# Side-chain swaps in a nanobody against an acyl-CoA thioesterase

Target, an acyl-CoA thioesterase from Alphaproteobacteria: MSEAPVAQFWFAATALPEHIDELGHVNNKVYVAWAEEAGVRHWRAFATPAEQAQYVWVAARFEMDFLRETKLGETLRVETWLGELRGAHFDRHVRILGADGKERARAKTTWALLDAVKRRPARVPIELAERFARTVC

Starting nanobody (the binder), numbered sequentially like the target: EVQLVESGGGLVQPGGSLRLSCAASGFTLSDYQMSWVRQAPGKGLEWVSYIFPSYGSINYADSVKGRFTISRDNSKNTLYLQMNSLRAEDTASYYCARGSFFTIGLDVWGQGTLVTVSS

Folding the sequences together gives this model.
């Protein structure tokens, strides 16, 4: 029996009035925005300044399940970790938990590395891949 | 043509305030993630703050939290950084930078504006 993956990075978010749709719950688009933020914040926390200037990640696929409603004022934990790295691609996993520990949403996204100056695909350097995979919040 | 132009830097005493501006052209600023990044003399880049488009959060580096405020004025297509209670360690070139949903990283940078905090 496998244990749930340990998040490499996480942050807290709060369901604000601007997040709430006419049905009284967090709009699905907000979960998408939180998943994007998880990737951005993870990269900025753990990439060196040189790597941040040299590389950009471009989305190749975005998949999300919307599992449970979130109400105004709820606090959420947005967790992320990396999946398998395959050459210039890796998967990123996101899960968004309520205070009750239950998933509100779950995402799997696929990213490709580009050389930021040339705007061309780049192989993920081994040193970067190893450091990024070892990241713990 | 996509451009970001920073202004508002200068010399200020410790404890003082400055407001930096970043005028965007060639795109609608409110559709993009926008960031302030700084580089102290002889140091690497340090992320300062970001603001996400619609539904997104505002966030600050711990070193500036409570002292700096990021904001935008959509009618002027301009990003701001209000810097209060400035300290010597805030001395740096400050850059405005753009990100997008389909990218992780910053794809457009301004030229920077220098802030010097000195007695």
């Amino acid at each position: 029996m496998s244990e749930a993956p340990v998040a490499q990075f996480w942050f807290a978010a709060t369901a604000l009035p601007e997040h709430i749709d006419e049905l009284g719950h967090v709009n699905n688009k907000v979960y998408v925005a939180w998943a994007e933020e998880a990737g951005v914040r993870h990269w900025r926390a753990f990439a060196t300044p040189a790597e941040q200037a040299q590389y950009v990640w471009v989305a190749a696929r975005f998949e999300m399940d919307f599992l449970r409603e979130t109400k105004l004022g709820e606090t959420l934990r947005v967790e992320t970790w990396l999946g398998e790295l395959r050459g210039a691609h890796f998967d990123r996993h996101v899960r968004i938990l309520g205070a009750d520990g239950k998933e509100r949403a779950r995402a799997k996204t696929t990213w490709a590395l580009l050389d930021a100056v040339k705007r061309r695909p780049a192989r993920v350097p081994i040193e970067l891949a190893e450091r990024f995979a070892r990241t713990v919040c | 043509e996509v451009q970001l132009v920073e202004s508002g830097g200068g010399l200020v005493q410790p404890g003082g305030s400055l407001r930096l501006s970043c005028a965007a052209s060639g795109f609608t600023l409110s559709d993009y993630q926008m960031s302030w990044v700084r580089q102290a003399p002889g140091k690497g880049l340090e992320w300062v703050s970001y603001i996400f488009p619609s539904y997104g959060s505002i966030n600050y580096a711990d070193s500036v939290k409570g002292r700096f405020t990021i904001s935008r004025d959509n009618s002027k297509n301009t990003l701001y950084l209000q810097m209060n209670s400035l300290r010597a360690e805030d001395t740096a070139s400050y850059y405005c930078a753009r990100g997008s949903f389909f990218t992780i990283g910053l794809d457009v940078w301004g030229q920077g504006t220098l802030v010097t905090v000195s007695s």

All structures and outcomes described here are computed predictions, and none has been measured.

Round 1. The swap G105D, in the binder's CDR3, gives a large predicted loss. Gly105 only grazes Trp43 on a target helix, and with aspartate in its place the model finds no reliable pose. A plausible reading is that a charged side chain fits poorly beside the tryptophan ring, or that the loop needs glycine's backbone freedom. The starting design remains the parent, on which the next swap is made.

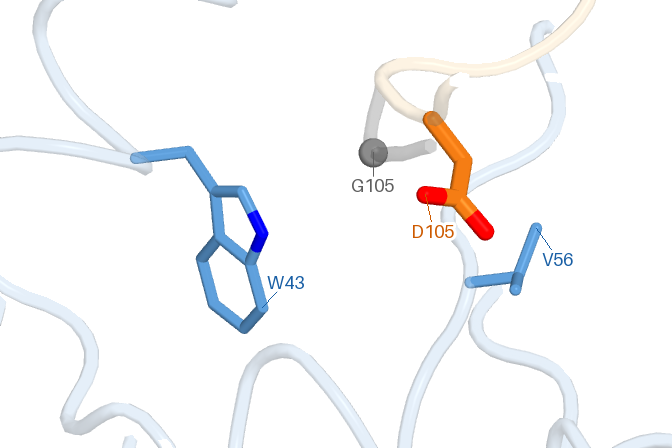
G105D beside target Trp43 and Val56, with the old side chain in gray, the new one in orange and target residues in blue. Each close-up shows one of several predicted models, with close polar atoms joined by dashes; a bond that most other predictions lack is treated as absent in the text.

Round 2. I104N, also in CDR3, comes out far behind in the prediction. In the parent, Ile104 nestles against target Gly39, Trp43, Trp57 and Trp111, while its backbone hydrogen-bonds to that of Trp57. The variant cannot be placed with confidence. Asparagine is similar in size but polar, and probably pays to shed its water in such aromatic surroundings.

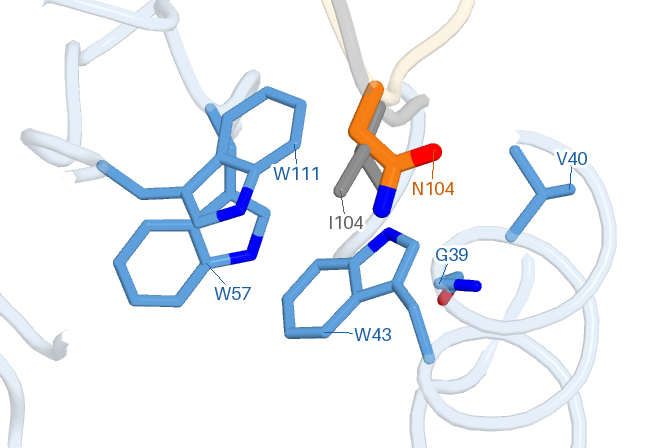
I104N among target Gly39, Val40, Trp43, Trp57 and Trp111.

Round 3. Together, Y50F, N59E and G105S make the nanobody much less likely to bind, by the model. CDR2 Tyr50 lies against target Glu37 and Arg41 and hydrogen-bonds to both, whereas binder Asn59 and Gly105 merely brush target Arg41 and Trp43, respectively. No dependable pose emerges. Removing the tyrosine hydroxyl is one possible cause, and losing Gly105 is another.

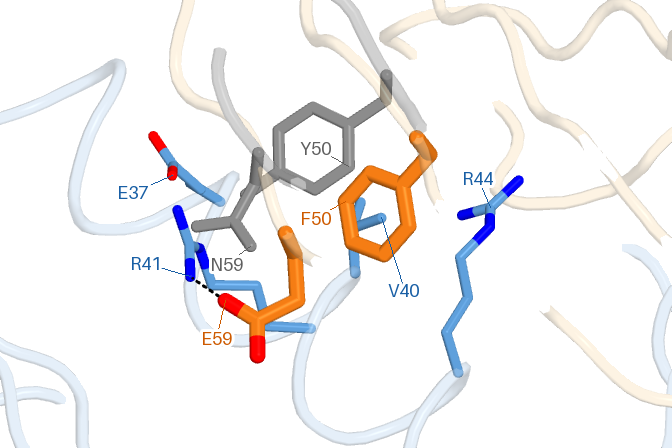
Y50F and N59E with target Glu37, Val40, Arg41 and Arg44.

Round 4. F52Y with F102M is predicted to impair binding. CDR2 Phe52 rests on the helical target residues Glu36, Glu37 and Val40, and CDR3 Phe102 pairs its backbone with that of target Ala59. One swap adds a hydroxyl to a packed ring, and the other trades a ring for a flexible chain. Either could disturb the fit, but the variant's placement is too uncertain to say.

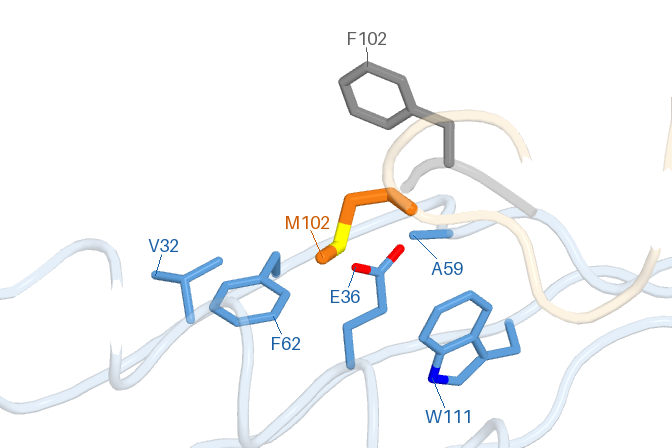
F102M with target Val32, Glu36, Ala59, Phe62 and Trp111.

Round 5. For Y50L, T103V and G105N, the predicted effect is strongly negative. Leucine cannot reproduce the side-chain hydrogen bonding of Tyr50 to target Glu37 and Arg41. Valine keeps the shape of Thr103, which leans on target Val56, while asparagine adds bulk near target Trp43. The model settles on no clear pose, and the swaps at 50 and 105 are the likelier causes on chemical grounds.

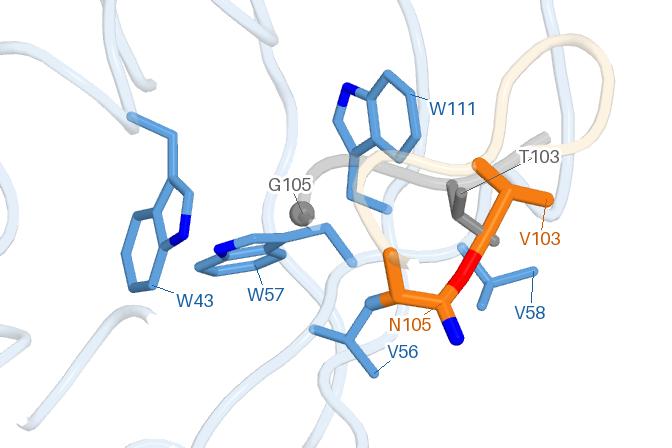
T103V and G105N near target Trp43, Val56, Trp57 and Val58.

Round 6. The pair S57H and F101R comes out behind the parent in the prediction. CDR2 Ser57 hydrogen-bonds to target Glu37, and CDR3 Phe101 sits against target Val32, Glu36 and Phe62, with a backbone hydrogen bond to Glu36. The new contacts cannot be read reliably. Histidine may be too large for the serine's place, or arginine may suit the partly nonpolar patch poorly.

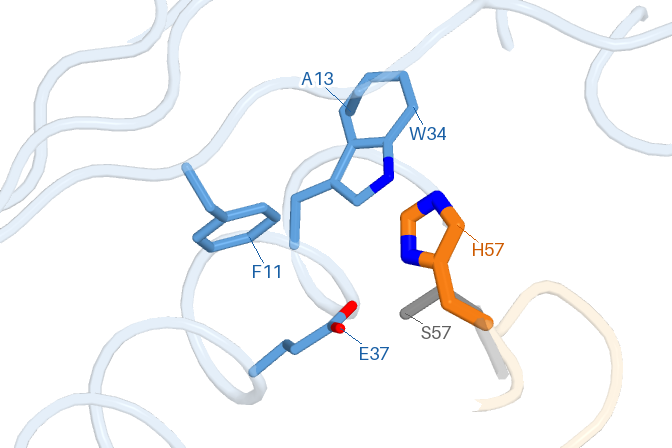
S57H with target Phe11, Ala13, Trp34 and Glu37.

Round 7. T103I and D107L, both in CDR3, bring a predicted gain. Ile103 keeps the threonine's contact with Val56 on a target strand. Where Asp107 hardly reaches target Arg119, Leu107 lies against Val56, Ala116 and Arg119 and makes a backbone hydrogen bond to Arg119. Nearby, binder Phe102 settles onto target Ala59 and Phe62, as Phe101 gives up Phe62 and its hydrogen bond to Glu36. Better nonpolar coverage of the strands probably helps, although neither swap is isolated. Both enter the parent.

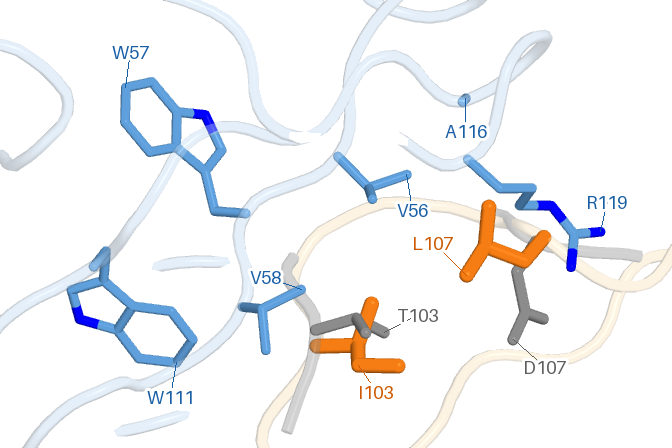
T103I and D107L with target Val56, Trp57, Ala116 and Arg119.

Round 8. Q33E, in CDR1, is predicted to improve binding. Gln33 makes only glancing contact with target Val40 and Arg44, whereas Glu33 forms a salt bridge with Arg44. Glutamate has about the same reach as glutamine, so the benefit likely comes from setting a negative charge against this helical arginine. The swap is carried forward.

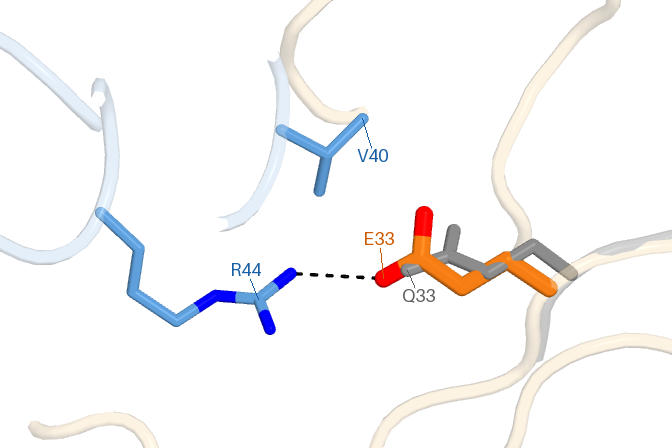
Q33E beside target Val40 and Arg44.

Round 9. With L106F in CDR3, the design is less likely to bind, by the model. Leu106 skims target Val56, while Phe106 lies against target Arg44. An aromatic ring can pair favorably with arginine, so the contacts do not explain the loss. The parent keeps Leu106.

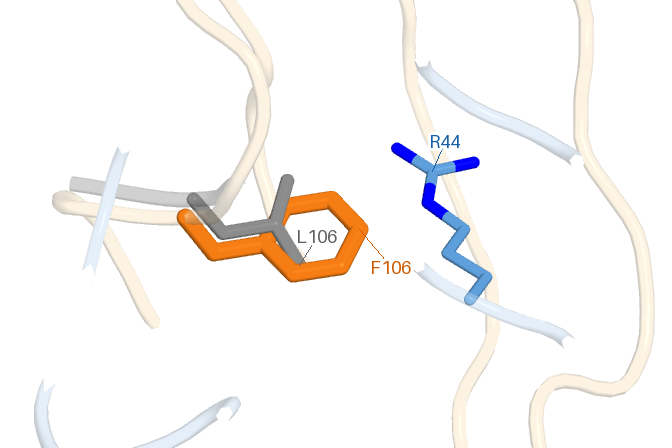
L106F beside target Arg44.

Round 10. Combining I103V with L106F yields a predicted loss. Val103 still meets target Val56, though it is a carbon smaller than isoleucine, and Phe106 again reaches target Arg44. Because L106F alone also falls behind, the valine's own effect is unclear.

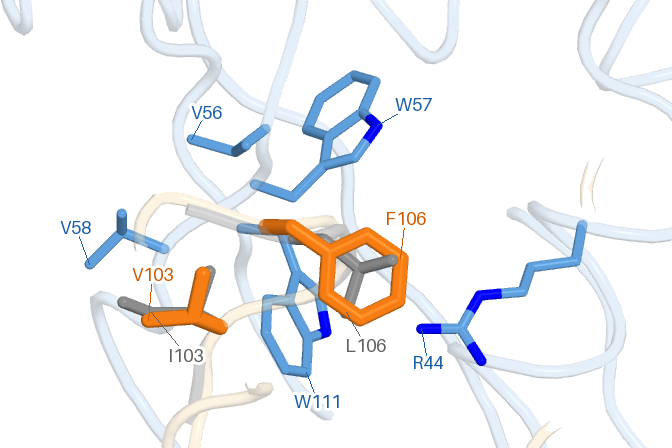
I103V and L106F with target Arg44, Val56, Trp57 and Val58.

Round 11. I104V and L106Q are predicted to impair binding severely. The parent's Ile104 fits among target Gly39, Val40, Trp43, Trp57 and Trp111, between helix and strands, and Leu106 is at the edge of target Val56. The variant has no trustworthy pose. Valine may underfill the site, in keeping with the sensitivity seen in round 2, but the polar glutamine could also contribute.

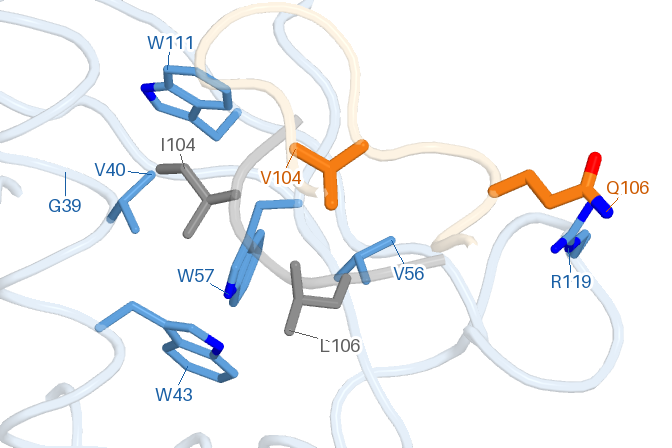
I104V and L106Q, laid onto the parent's pose, with target Trp43, Val56, Trp57 and Trp111.

Round 12. The variant carrying Y55W, G56S and L107V falls far behind in the prediction. CDR2 Tyr55 touches target His19, Val30 and Ala33; Trp55 adds Glu18 and Lys29 but lacks the backbone hydrogen bond to His19. Binder Ser56 makes no lasting contact, where glycine grazes target Glu37. Val107 loses the leucine's contact with target Ala116 and its hydrogen bond to Arg119, and scarcely reaches Val56. Framework Leu45 also leaves target Ala53. These losses appear to outweigh the tryptophan's wider footprint.

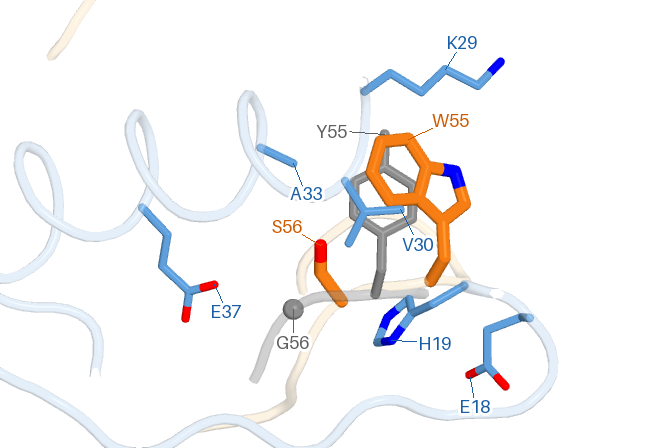
Y55W and G56S with target Glu18, His19, Lys29, Val30, Ala33 and Glu37.

Round 13. A large predicted loss follows from S57A with I103F. Alanine lacks the hydroxyl that Ser57 offers to target Glu37, and phenylalanine puts a broad ring where Ile103 meets target Val56. The model cannot position this variant reliably, so the missing hydrogen bond and crowding at the strand both remain possible causes.

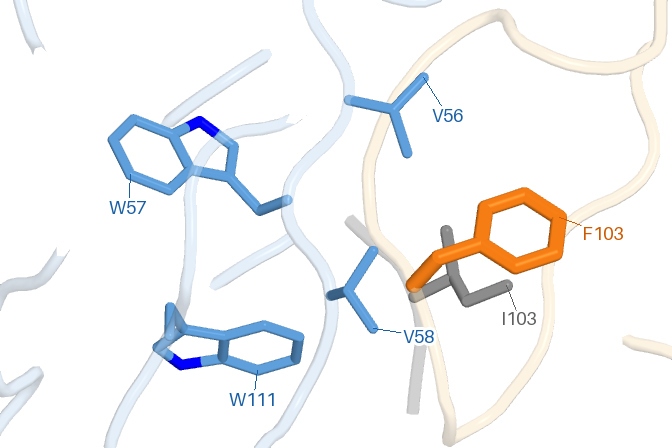
I103F with target Val56, Trp57, Val58 and Trp111.

Round 14. E33D and F52R leave the nanobody far less likely to bind, by the model. Aspartate shortens the side chain that forms the salt bridge to target Arg44. Arginine replaces a ring resting on target Glu37 and Val40, bringing positive charge to a helix that already carries Arg41 and Arg44. No convincing pose results, and either swap could be responsible.

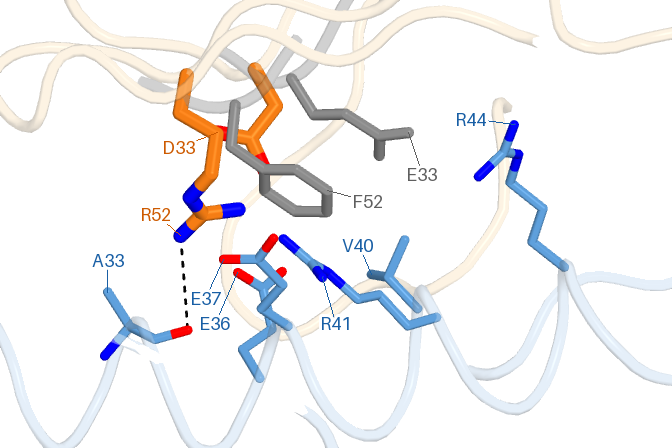
F52R and E33D with target Glu36, Glu37, Val40, Arg41 and Arg44.

Round 15. For I103L alone, the predicted effect is negative. Leu103 contacts target Val56 as isoleucine does, but framework Leu45 loses its contact with target Ala53. The two side chains differ only in branching, which suggests that shape matters here as well as hydrophobicity. Branching next to the backbone may help CDR3 stay extended along the target strand. The parent is still the design from round 8.

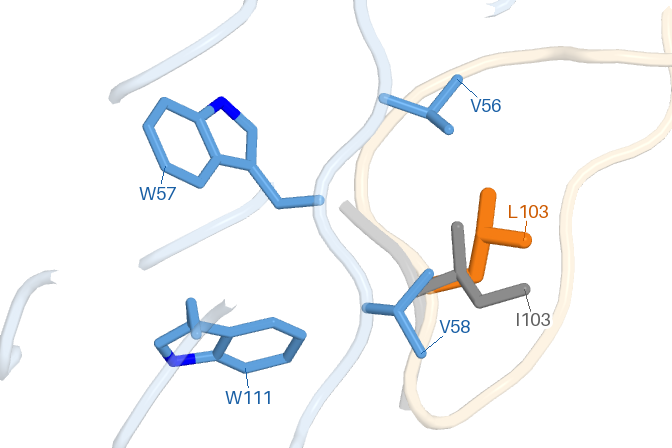
I103L with target Val56, Trp57, Val58 and Trp111.

Round 16. S100G, F101P and L106F, all in CDR3, together come out ahead in the prediction. Neither serine nor glycine at 100 holds a target contact, and Pro101, like the parent's Phe101, only brushes target Glu36. Phe106 trades the leucine's faint touch on target Val56 for packing against Arg44. Binder Tyr50 regains its hydrogen bond and packing with target Glu37 while leaving Arg44, and binder Tyr55 and Ile103 stop packing against target Ala33 and Val56, respectively. Since L106F alone is unfavorable, glycine, proline or both may reshape the loop to accommodate the ring. All three swaps are kept.

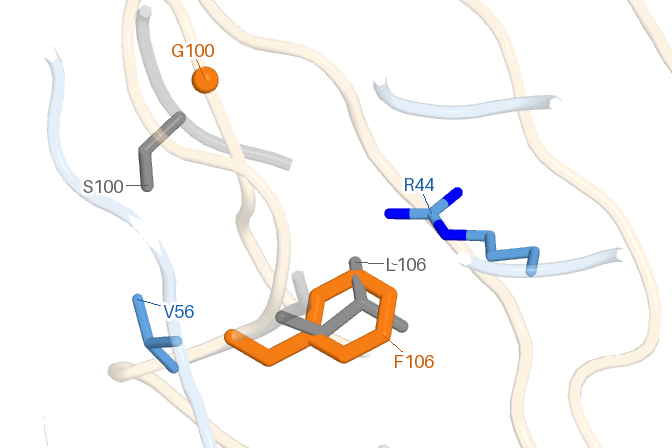
L106F and S100G with target Arg44 and Val56.

The best design overall carries Q33E, S100G, F101P, T103I, L106F and D107L. It comes out far ahead of the starting nanobody in the prediction, and its interface is modelled with moderate confidence.

Final sequence: EVQLVESGGGLVQPGGSLRLSCAASGFTLSDYEMSWVRQAPGKGLEWVSYIFPSYGSINYADSVKGRFTISRDNSKNTLYLQMNSLRAEDTASYYCARGGPFIIGFLVWGQGTLVTVSS

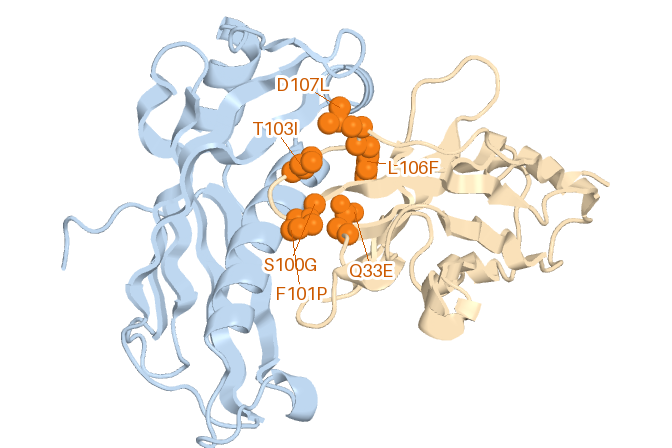
The whole final complex, with the target in pale blue, the binder in pale orange and side chains that differ from the start as orange spheres.

The predictions favor a largely hydrophobic CDR3 laid along the target's strands. Binder Ile104 fills the site lined by target Trp43, Trp57 and Trp111, and Phe102 covers target Val32, Glu36, Ala59 and Phe62, with both pairing backbone to backbone with the target. Isoleucine is preferred to leucine at binder position 103, and leucine at 107 has the length to reach target Val56, Ala116 and Arg119. Phe106 is favored only in the company of Gly100 and Pro101.

On the target's helical face, the predictions favor aromatic packing with matched polar groups. Binder Glu33 pairs with target Arg44, which also meets binder Ser35 and Trp47. The hydroxyl-bearing Tyr50 and Ser57 hydrogen-bond to target Glu37, with Tyr50 also reaching Arg41, while Phe52 covers target Val40 and Tyr55 rests on target Lys29 and Val30. Support for these CDR2 residues is less direct, because they are only replaced alongside other swaps. The clearest things to avoid are a polar residue at binder position 104 and an acidic one at 105, and every variant that shortens Ile104 or replaces Gly105 is predicted to bind far less well.